Mutating a minibinder against a Gp37Gp68 family protein

The target was a Gp37Gp68 family protein from Alphaproteobacteria.

Target sequence: MAENSKIEWTTHTFNPWIGCTKVSPACDGCYAENLMANRYQRVQWGAGEDRQRTGAANWRKPIAWDKEAKASGTRPYVFCASLADVFDNEVDDRWRNDLIDLIDATPNLVWLLLTKRIGNVMKMTDPARGHRMLPRNAAIGATIANQDEYDRDRLKLWEVKQGLDPLFTFGSFEPLLSRVALDSFAPDWIITGGETDQGSHKARFTDPQWFRHLRDQSAKLNRAFFMKQMPRKQEIPADLLVRQWPIARAAA

Starting binder sequence: MIFFLLMNFGLRLGPRFLNLAFRFYKAFFRFRYGRDYSTKYAKELFKRVVRRRGLRYSDELYRRLR

Structure prediction before any mutation:
């Protein structure tokens, strides 16, 4: 029980740039905005605001992670990105091309490309439009806070799976702000969690039964399920402490 | 969605239906992104999709796709 509560869903986090535009209710308590825009005043957040590319030293880190992974025979998961959106339409296309080239150059890493803009993925990986094709070691995921977002994005995510052959698809149901009924278009990996307080923003309510509902549906649909955290990081009930990965990470 | 459902159906029918499956695959991209989607790029992606399903066909069969 307690052993699984300490296991992180990913090994590394990589932010190729910082900044994004609010596009869902999940953004109202955004950790990245609170940290980078509000507390540290490093970037302004929103539509039309500049995105800040991270430095060369940061961009070299995945090369070291890949070398270590090769030597140890592991395939660590890299979350991309916690402070940005890879498929942000206000980012210089050359930066995204550079990121995709980095992913191609680091084949021993499993790259989790999370986006709030799943509708951009197909066009932003189309070589006929000057973009890089999606690498074989990339997974594509959508942020889904409620039923409306699932209904909007489920087919787009499924179409990404069919058309681009990502390593897998995932849904980040965090913060979970409503009950969500899944269907056969659900992604391969269901990750969920509650909200934490961010600045003056109070964590919104999540009924623990909504997590149980996702767990049970994931099992019925034979999808991997990962319970990340309770609201305000309260102790995870024993029956919800289910933490699965769609592809083995090798011996940790 | 309908194009990928039809593609998947064609793949289940075997190698003689591979070109039909490919036509549905391309049709999604032409519908979604217009008529500029290159057959060359569609073949590269489609080959990856077919291989992920555990299906292996000759390079000659892929070369003939339209």
């Amino acid at each position: 029980m307690a052993e699984n509560s300490k296991i992180e869903w990913t090994t590394h986090t990589f932010n190729p740039w910082i900044g994004c535009t609010k596009v869902s209710p999940a953004c109202d308590g955004c950790y990245a905005e609170n940290l980078m825009a509000n507390r540290y005043q490093r970037v302004q957040w929103g539509a039309g605001e500049d995105r800040q590319r991270t430095g060369a030293a940061n961009w070299r880190k995945p090369i070291a992670w890949d070398k270590e992974a090769k030597a140890s025979g592991t395939r660590p998961y890299v979350f991309c990105a916690s402070l940005a959106d890879v498929f942000d339409n206000e980012v210089d296309d050359r930066w995204r091309n550079d990121l995709i080239d980095l992913i191609d150059a680091t084949p021993n890493l499993v790259w989790l490309l999370l986006t709030k803009r799943i509708g951009n993925v197909m066009k932003m990986t189309d070589p006929a439009r000057g973009h890089r094709m999606l690498p074989r070691n990339a997974a594509i995921g959508a942020t889904i806070a409620n039923q409306d977002e699932y209904d909007r994005d489920r087919l787009k995510l499924w179409e990404v799976k069919q058309g681009l052959d990502p390593l897998f698809t995932f849904g980040s149901f965090e913060p979970l702000l409503s009950r969500v009924a899944l269907d056969s278009f659900a992604p391969d990996w269901i990750i969920t969690g509650g909200e934490t307080d961010q600045g003056s923003h109070k964590a919104r309510f999540t009924d623990p039964q909504w997590f149980r509902h996702l767990r049970d549906q994931s099992a019925k649909l034979n999808r991997a399920f990962f319970m990340k955290q309770m609201p305000r990081k309260q102790e995870i009930p024993a029956d919800l402490l289910v933490r699965q990965w769609p592809i083995a990470r090798a011996a940790a | 969605m309908i194009f990928f459902l039809l593609m998947n159906f064609g793949l289940r029918l075997g190698p003689r239906f591979l070109n039909l499956a490919f036509r549905f695959y391309k049709a999604f991209f032409r519908f979604r992104y217009g008529r500029d989607y290159s057959t060359k790029y569609a073949k590269e992606l489609f080959k990856r999709v077919v291989r992920r399903r555990g299906l292996r066909y000759s390079d000659e069969l892929y070369r003939r796709l339209r």

All structures and outcomes here were computed from predictions of the binding interface, not measured.

Trial 1 introduced R to Y at position 52 of the binder, and the prediction was much looser binding. In helix 3, R52 had rested against target D165 and formed a salt bridge with it. Tyrosine carries no positive charge to pair with aspartate, which may explain why the variant had no reliable placement. The starting design remained the current lead.

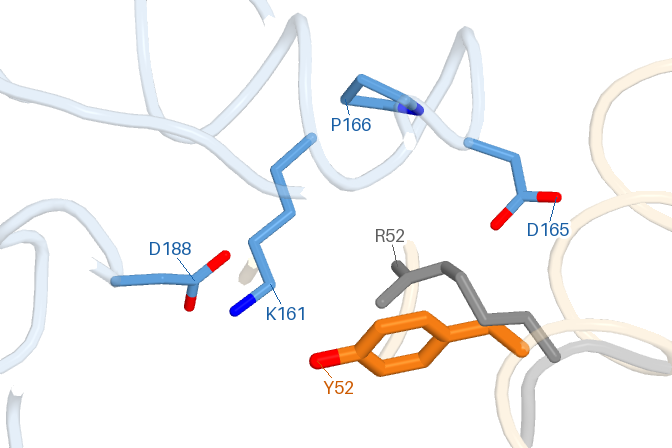
R to Y at position 52, with the old side chain gray, the new one orange, and target K161, D165, P166 and D188 blue. Only one of the repeated predictions is pictured each time, with dashes for its possible hydrogen bonds; a bond that most other predictions lack is treated as absent in the text.

In trial 2, E to K at position 44 enhanced predicted affinity. The glutamate, in helix 3, had only grazed target M133, whereas lysine lay against it, plausibly using its longer hydrocarbon stem. Elsewhere, binder M1 gained contact with target L155, binder L45 reached target L164, and binder R48 formed a salt bridge with target D165. This variant became the current lead.

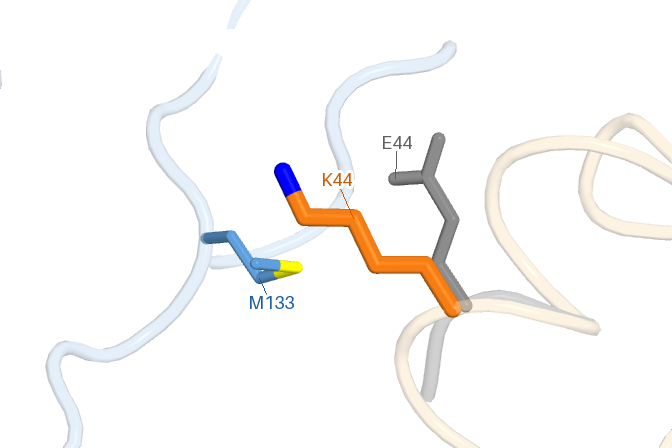
E to K at position 44, beside target M133.

Trial 3 combined F to V at position 29 with R to V at position 35, and was dropped, with far worse binding expected. F29 in helix 2 had leaned on target M122, while the loop residue R35 only brushed target A128 and R129. No dependable complex emerged. Losing the large ring seemed the likelier cause, but the trial did not separate the mutations.

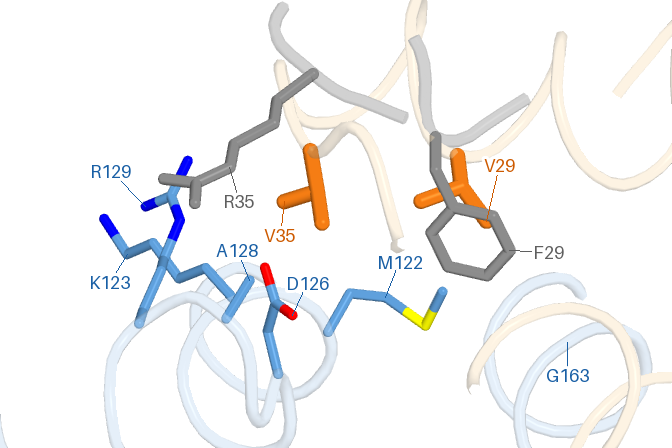
F to V at position 29 and R to V at position 35, with target M122, A128, R129 and G163.

Trial 4 brought in Y to L at position 33, and modelled binding tightened. The tyrosine in helix 2 had packed against target M122; leucine did so too, added target K123 and D126, and kept the backbone hydrogen bond to target R129. Binder F29 also reached target L164, and binder Y37 met target P127. The smaller side chain may have let the surfaces settle together. L33 joined K44 in the current lead.

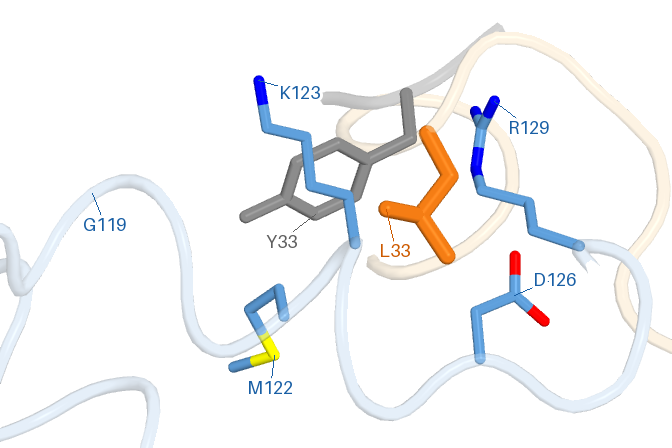
Y to L at position 33, among target M122, K123, D126 and R129.

In trial 5, F to L at position 29 sharply reduced predicted affinity and was discarded. The ring had covered target G163 and L164, and with leucine the binder could not be placed with confidence. Glycine has no side chain, so a broad, flat ring may suit that exposed backbone better than a branched group.

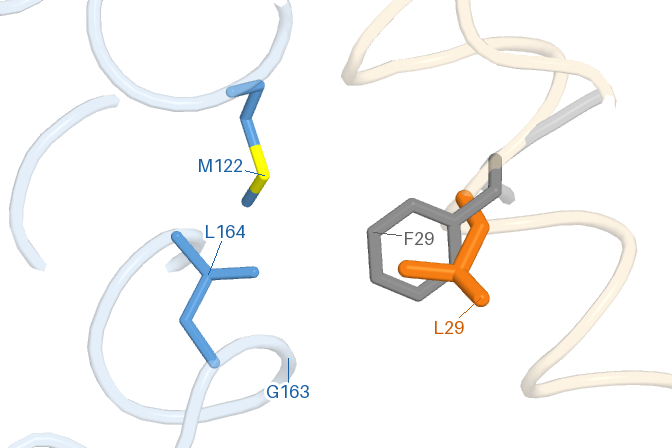
F to L at position 29, near target M122, G163 and L164.

Trial 6, L to G at position 18, was dropped because computed binding was far worse. L18 in helix 2 had no consistent contact with the target, so contacts did not explain why the complex became uncertain. Glycine tends to destabilize helices and may have weakened the binder's own fold.

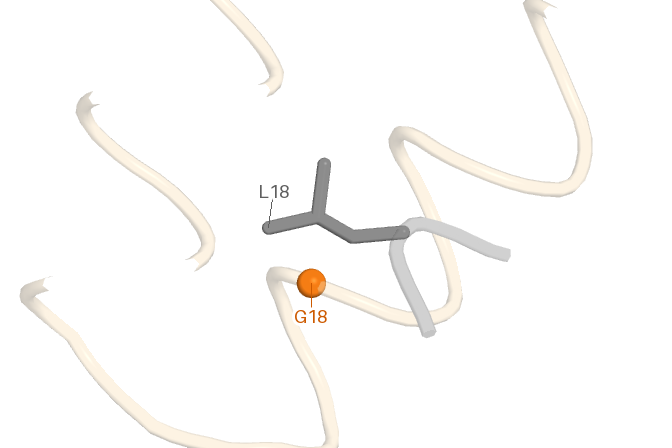
L to G at position 18, with no target residue near enough to draw.

Trial 7 introduced R to V at both positions 48 and 52, and much looser binding was predicted. Both helix 3 arginines had formed salt bridges with target D165, and R48 also hydrogen bonded to its backbone. Short, nonpolar valines could do neither, and no trustworthy arrangement was found. Any relief from removing a positive charge near target R136 was apparently too small to compensate. The current lead stood.

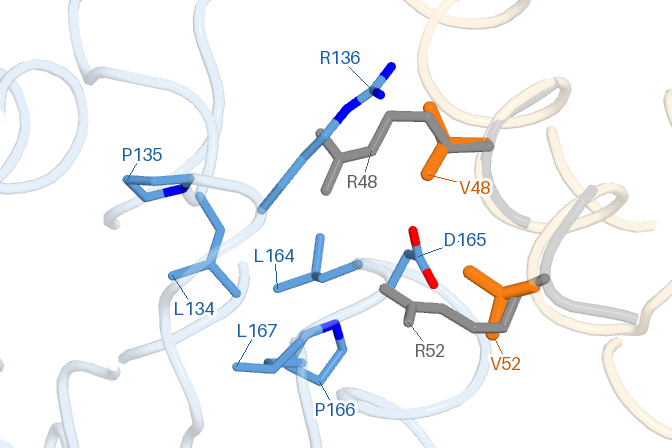
R to V at positions 48 and 52, around target R136, D165 and L167.

In trial 8, L to Q at position 33 with R to Y at position 48 greatly reduced expected affinity, and neither was kept. Glutamine put a polar group where leucine had fitted against target M122, K123 and D126, while tyrosine removed a charge partner of target D165. The binder's placement became unreliable, and either mutation could have been responsible.

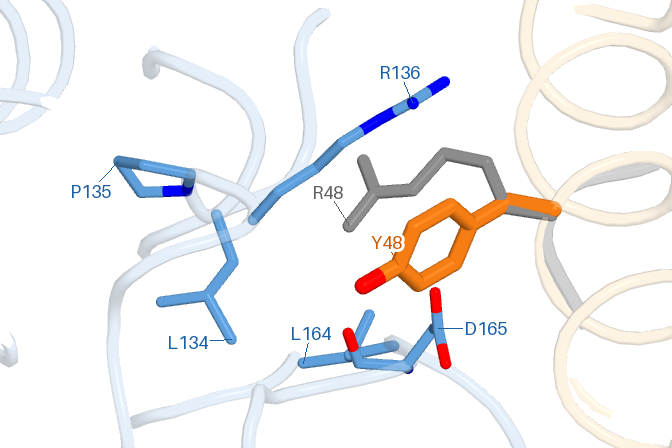
R to Y at position 48, near target L134, R136 and D165.

Trial 9, L to M at position 45, was rejected, with far worse modelled binding. L45 in helix 3 had sat against the hydrophobic target residues M133 and L164, and the variant gave no convincing complex. Methionine is also hydrophobic and of similar size, so the contacts offered no clear explanation.

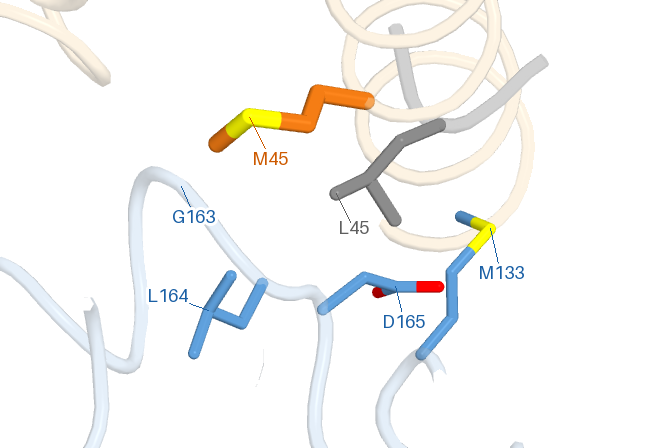
L to M at position 45, beside target M133 and L164.

With R to H at position 48 in trial 10, predicted binding became much looser. Arginine had lain along target R136 and D165, but the binder now docked differently, with histidine against target M122, D126 and G163. Histidine is shorter and mostly uncharged, which suggested that the salt bridge to target D165 had helped orient the binder. The current lead kept R48.

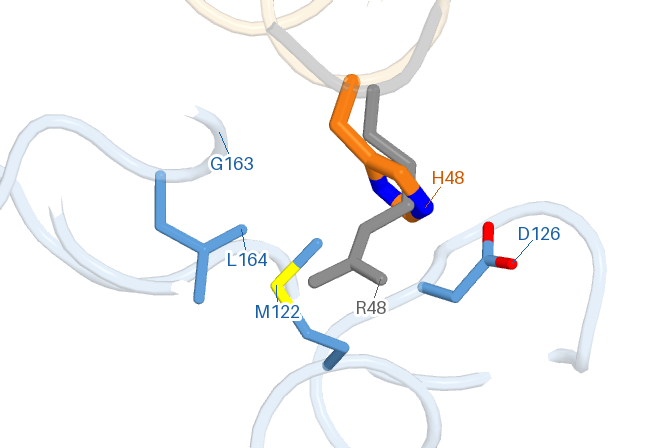
R to H at position 48, overlaid near target M122, D126, G163 and L164.

In trial 11, L to Y at position 33 with Y to F at position 57 reduced computed affinity, and the pair was set aside. Y33 held on to target M122 but lost target K123, D126 and the backbone bond to R129, while binder F29 lost target L164. Loop position 57 had no lasting target contact in either form. Together with trial 4, this pointed to position 33 as the likelier cause.

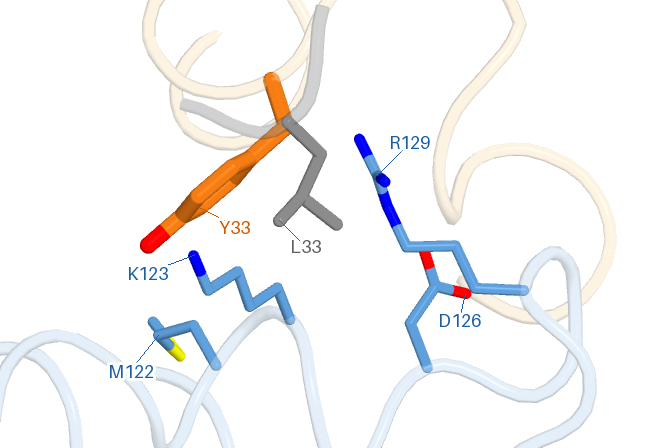
L to Y at position 33, with target M122, K123, D126 and R129.

Trial 12, Y to R at position 41, was dropped for far worse predicted binding. The helix 3 tyrosine had rested on target P127 and M133. Arginine instead paired with target E159, with the binder in a different orientation. A new salt bridge apparently could not make up for losing the original fit, with its ring against proline and methionine.

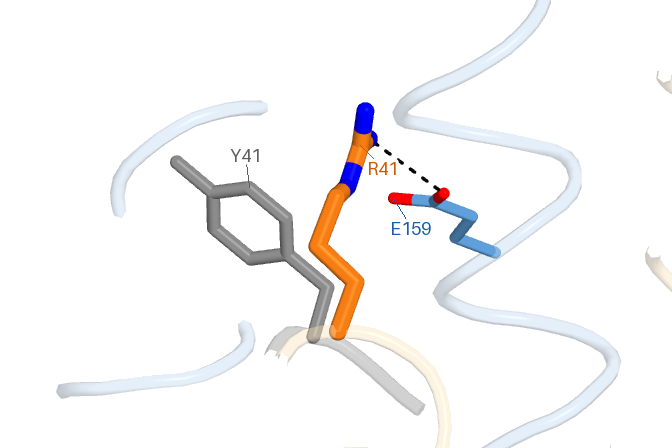
Y to R at position 41, overlaid near target E159.

Trial 13 introduced L to M at position 45 together with L to E at position 61, and the prediction was tighter binding. Methionine kept leucine's contacts with target M133 and L164, while position 61 in helix 4 had no regular target contact before or after. Binder V49 gained target G163, and binder Y41 lost target M133. Since M45 alone had fared badly in trial 9, E61 made the difference, though the contacts did not show how, or whether it needed M45. Both mutations entered the current lead.

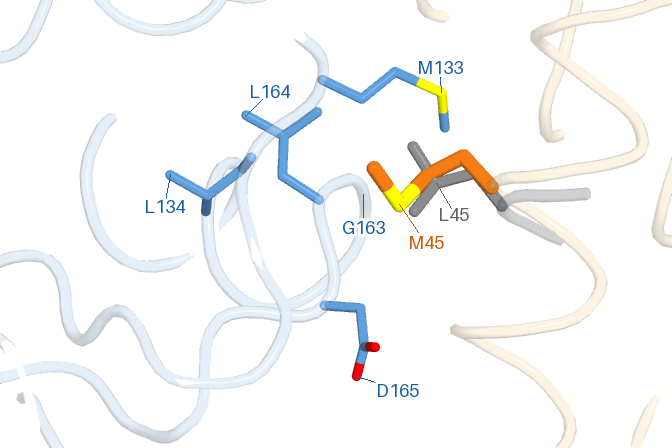
L to M at position 45, among target M133, L134, G163 and L164.

In trial 14, R to K at position 32 with S to V at position 38 strongly reduced modelled affinity, and both were discarded. R32 in helix 2 had formed a salt bridge with target E159, whereas the loop residue S38 had no persistent target contact. The variant could not be positioned reliably. Lysine's shorter reach or valine's effect on the loop might have been to blame.

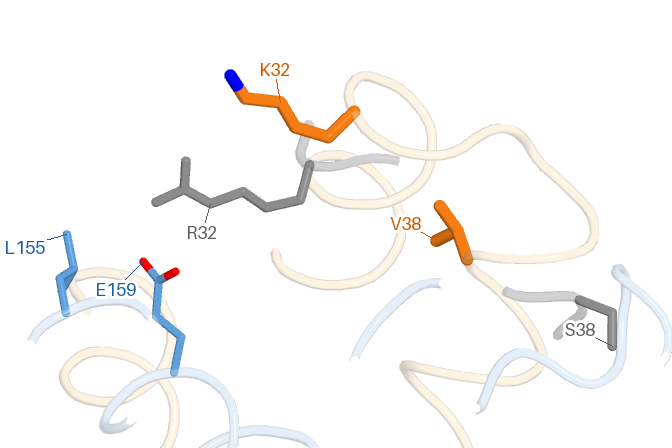
R to K at position 32 and S to V at position 38, with target L155 and E159.

Trial 15 repeated F to L at position 29 on the updated current lead, and it was dropped, with binding expected to be far worse. Phenylalanine had spanned target M122, G163 and L164, but leucine only skimmed M122. Binder Y41 regained target M133, evidently without compensating. Hydrophobicity alone seemed insufficient at position 29 without the ring's breadth.

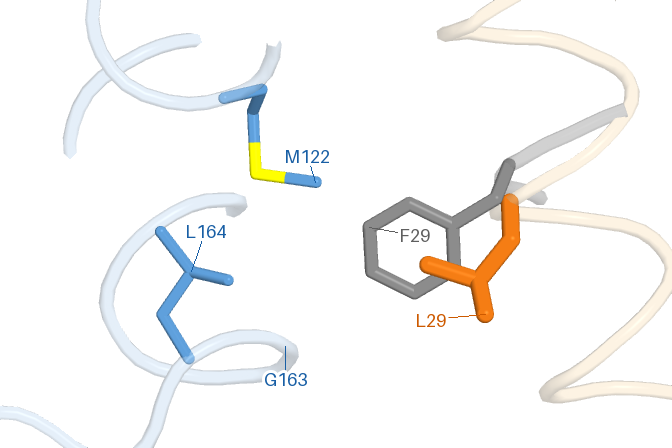
F to L at position 29, facing target M122, G163 and L164.

When trial 16 introduced F to H at position 4, computed binding loosened greatly. F4 in helix 1 had nestled among target W158, E159, Q162 and G163, and the variant had no credible placement. Histidine's smaller, more polar ring probably suited this face of the target helix poorly. The current lead kept F4.

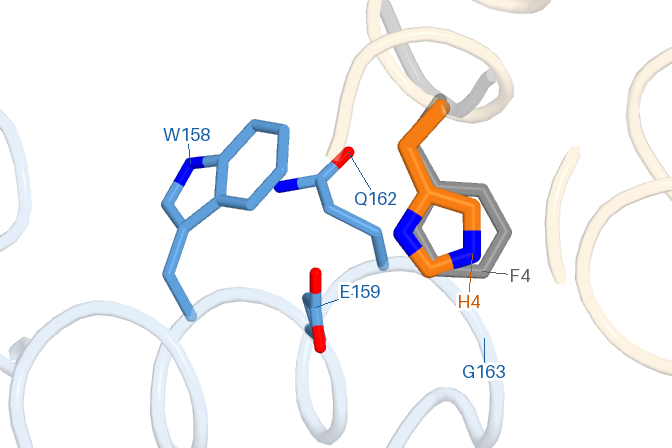
F to H at position 4, with target W158, E159, Q162 and G163.

In trial 17, F to H at position 28 with Y to S at position 37 was roughly neutral for predicted affinity. Histidine in helix 2 preserved the contacts with target M122 and E159, and serine in the loop replaced packing against target D126 with a hydrogen bond to it. Binder F29 lost target G163. These partly acidic surroundings seemed to accept polar side chains, although opposing effects could have cancelled. The current lead was unchanged.

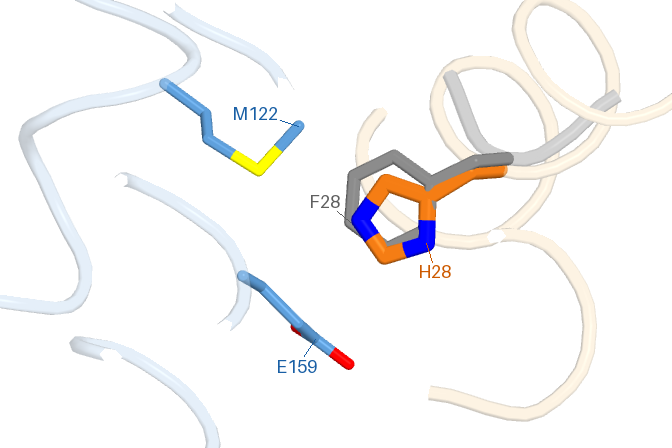
F to H at position 28, beside target M122 and E159.

Trial 18, M to P at position 45, was rejected, with far worse binding predicted. Methionine had lain against target M133 and L164, and the proline variant gave no dependable complex. Proline lacks the backbone hydrogen that helices use for bonding, so it probably distorted helix 3.

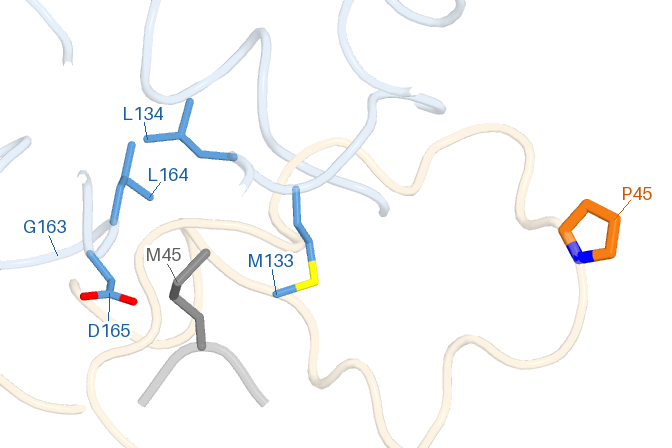
M to P at position 45, near target M133, G163 and L164.

The best design overall came from trial 13 and was predicted to bind far better than the start. It carried Y to L at position 33, E to K at position 44, L to M at position 45 and L to E at position 61.

Final binder sequence: MIFFLLMNFGLRLGPRFLNLAFRFYKAFFRFRLGRDYSTKYAKKMFKRVVRRRGLRYSDEEYRRLR

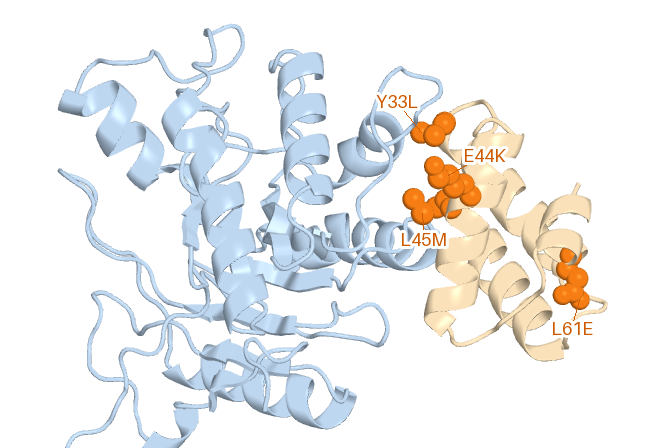
The whole final complex, with the target pale blue, the binder pale orange, and side chains that differ from the start as orange spheres.

Against this target, the predictions favored hydrophobic packing flanked by charge pairs. They preferred phenylalanine at binder position 4, against the target helix around W158, and at position 29, across target M122, G163 and L164. They favored arginines at binder positions 48 and 52 for target D165 and, less certainly, at position 32 for target E159. Leucine outdid tyrosine at binder position 33, while binder Y41, K44 and M45 covered target P127, M133 and L164, with M45 favored only alongside E61. Binder positions 28 and 37 tolerated polar replacements made together.

The predictions disfavored shrinking the rings at binder positions 4 and 29, removing the charges facing target D165, placing arginine at binder position 41, and putting glycine or proline at the helical positions tried, even away from the interface.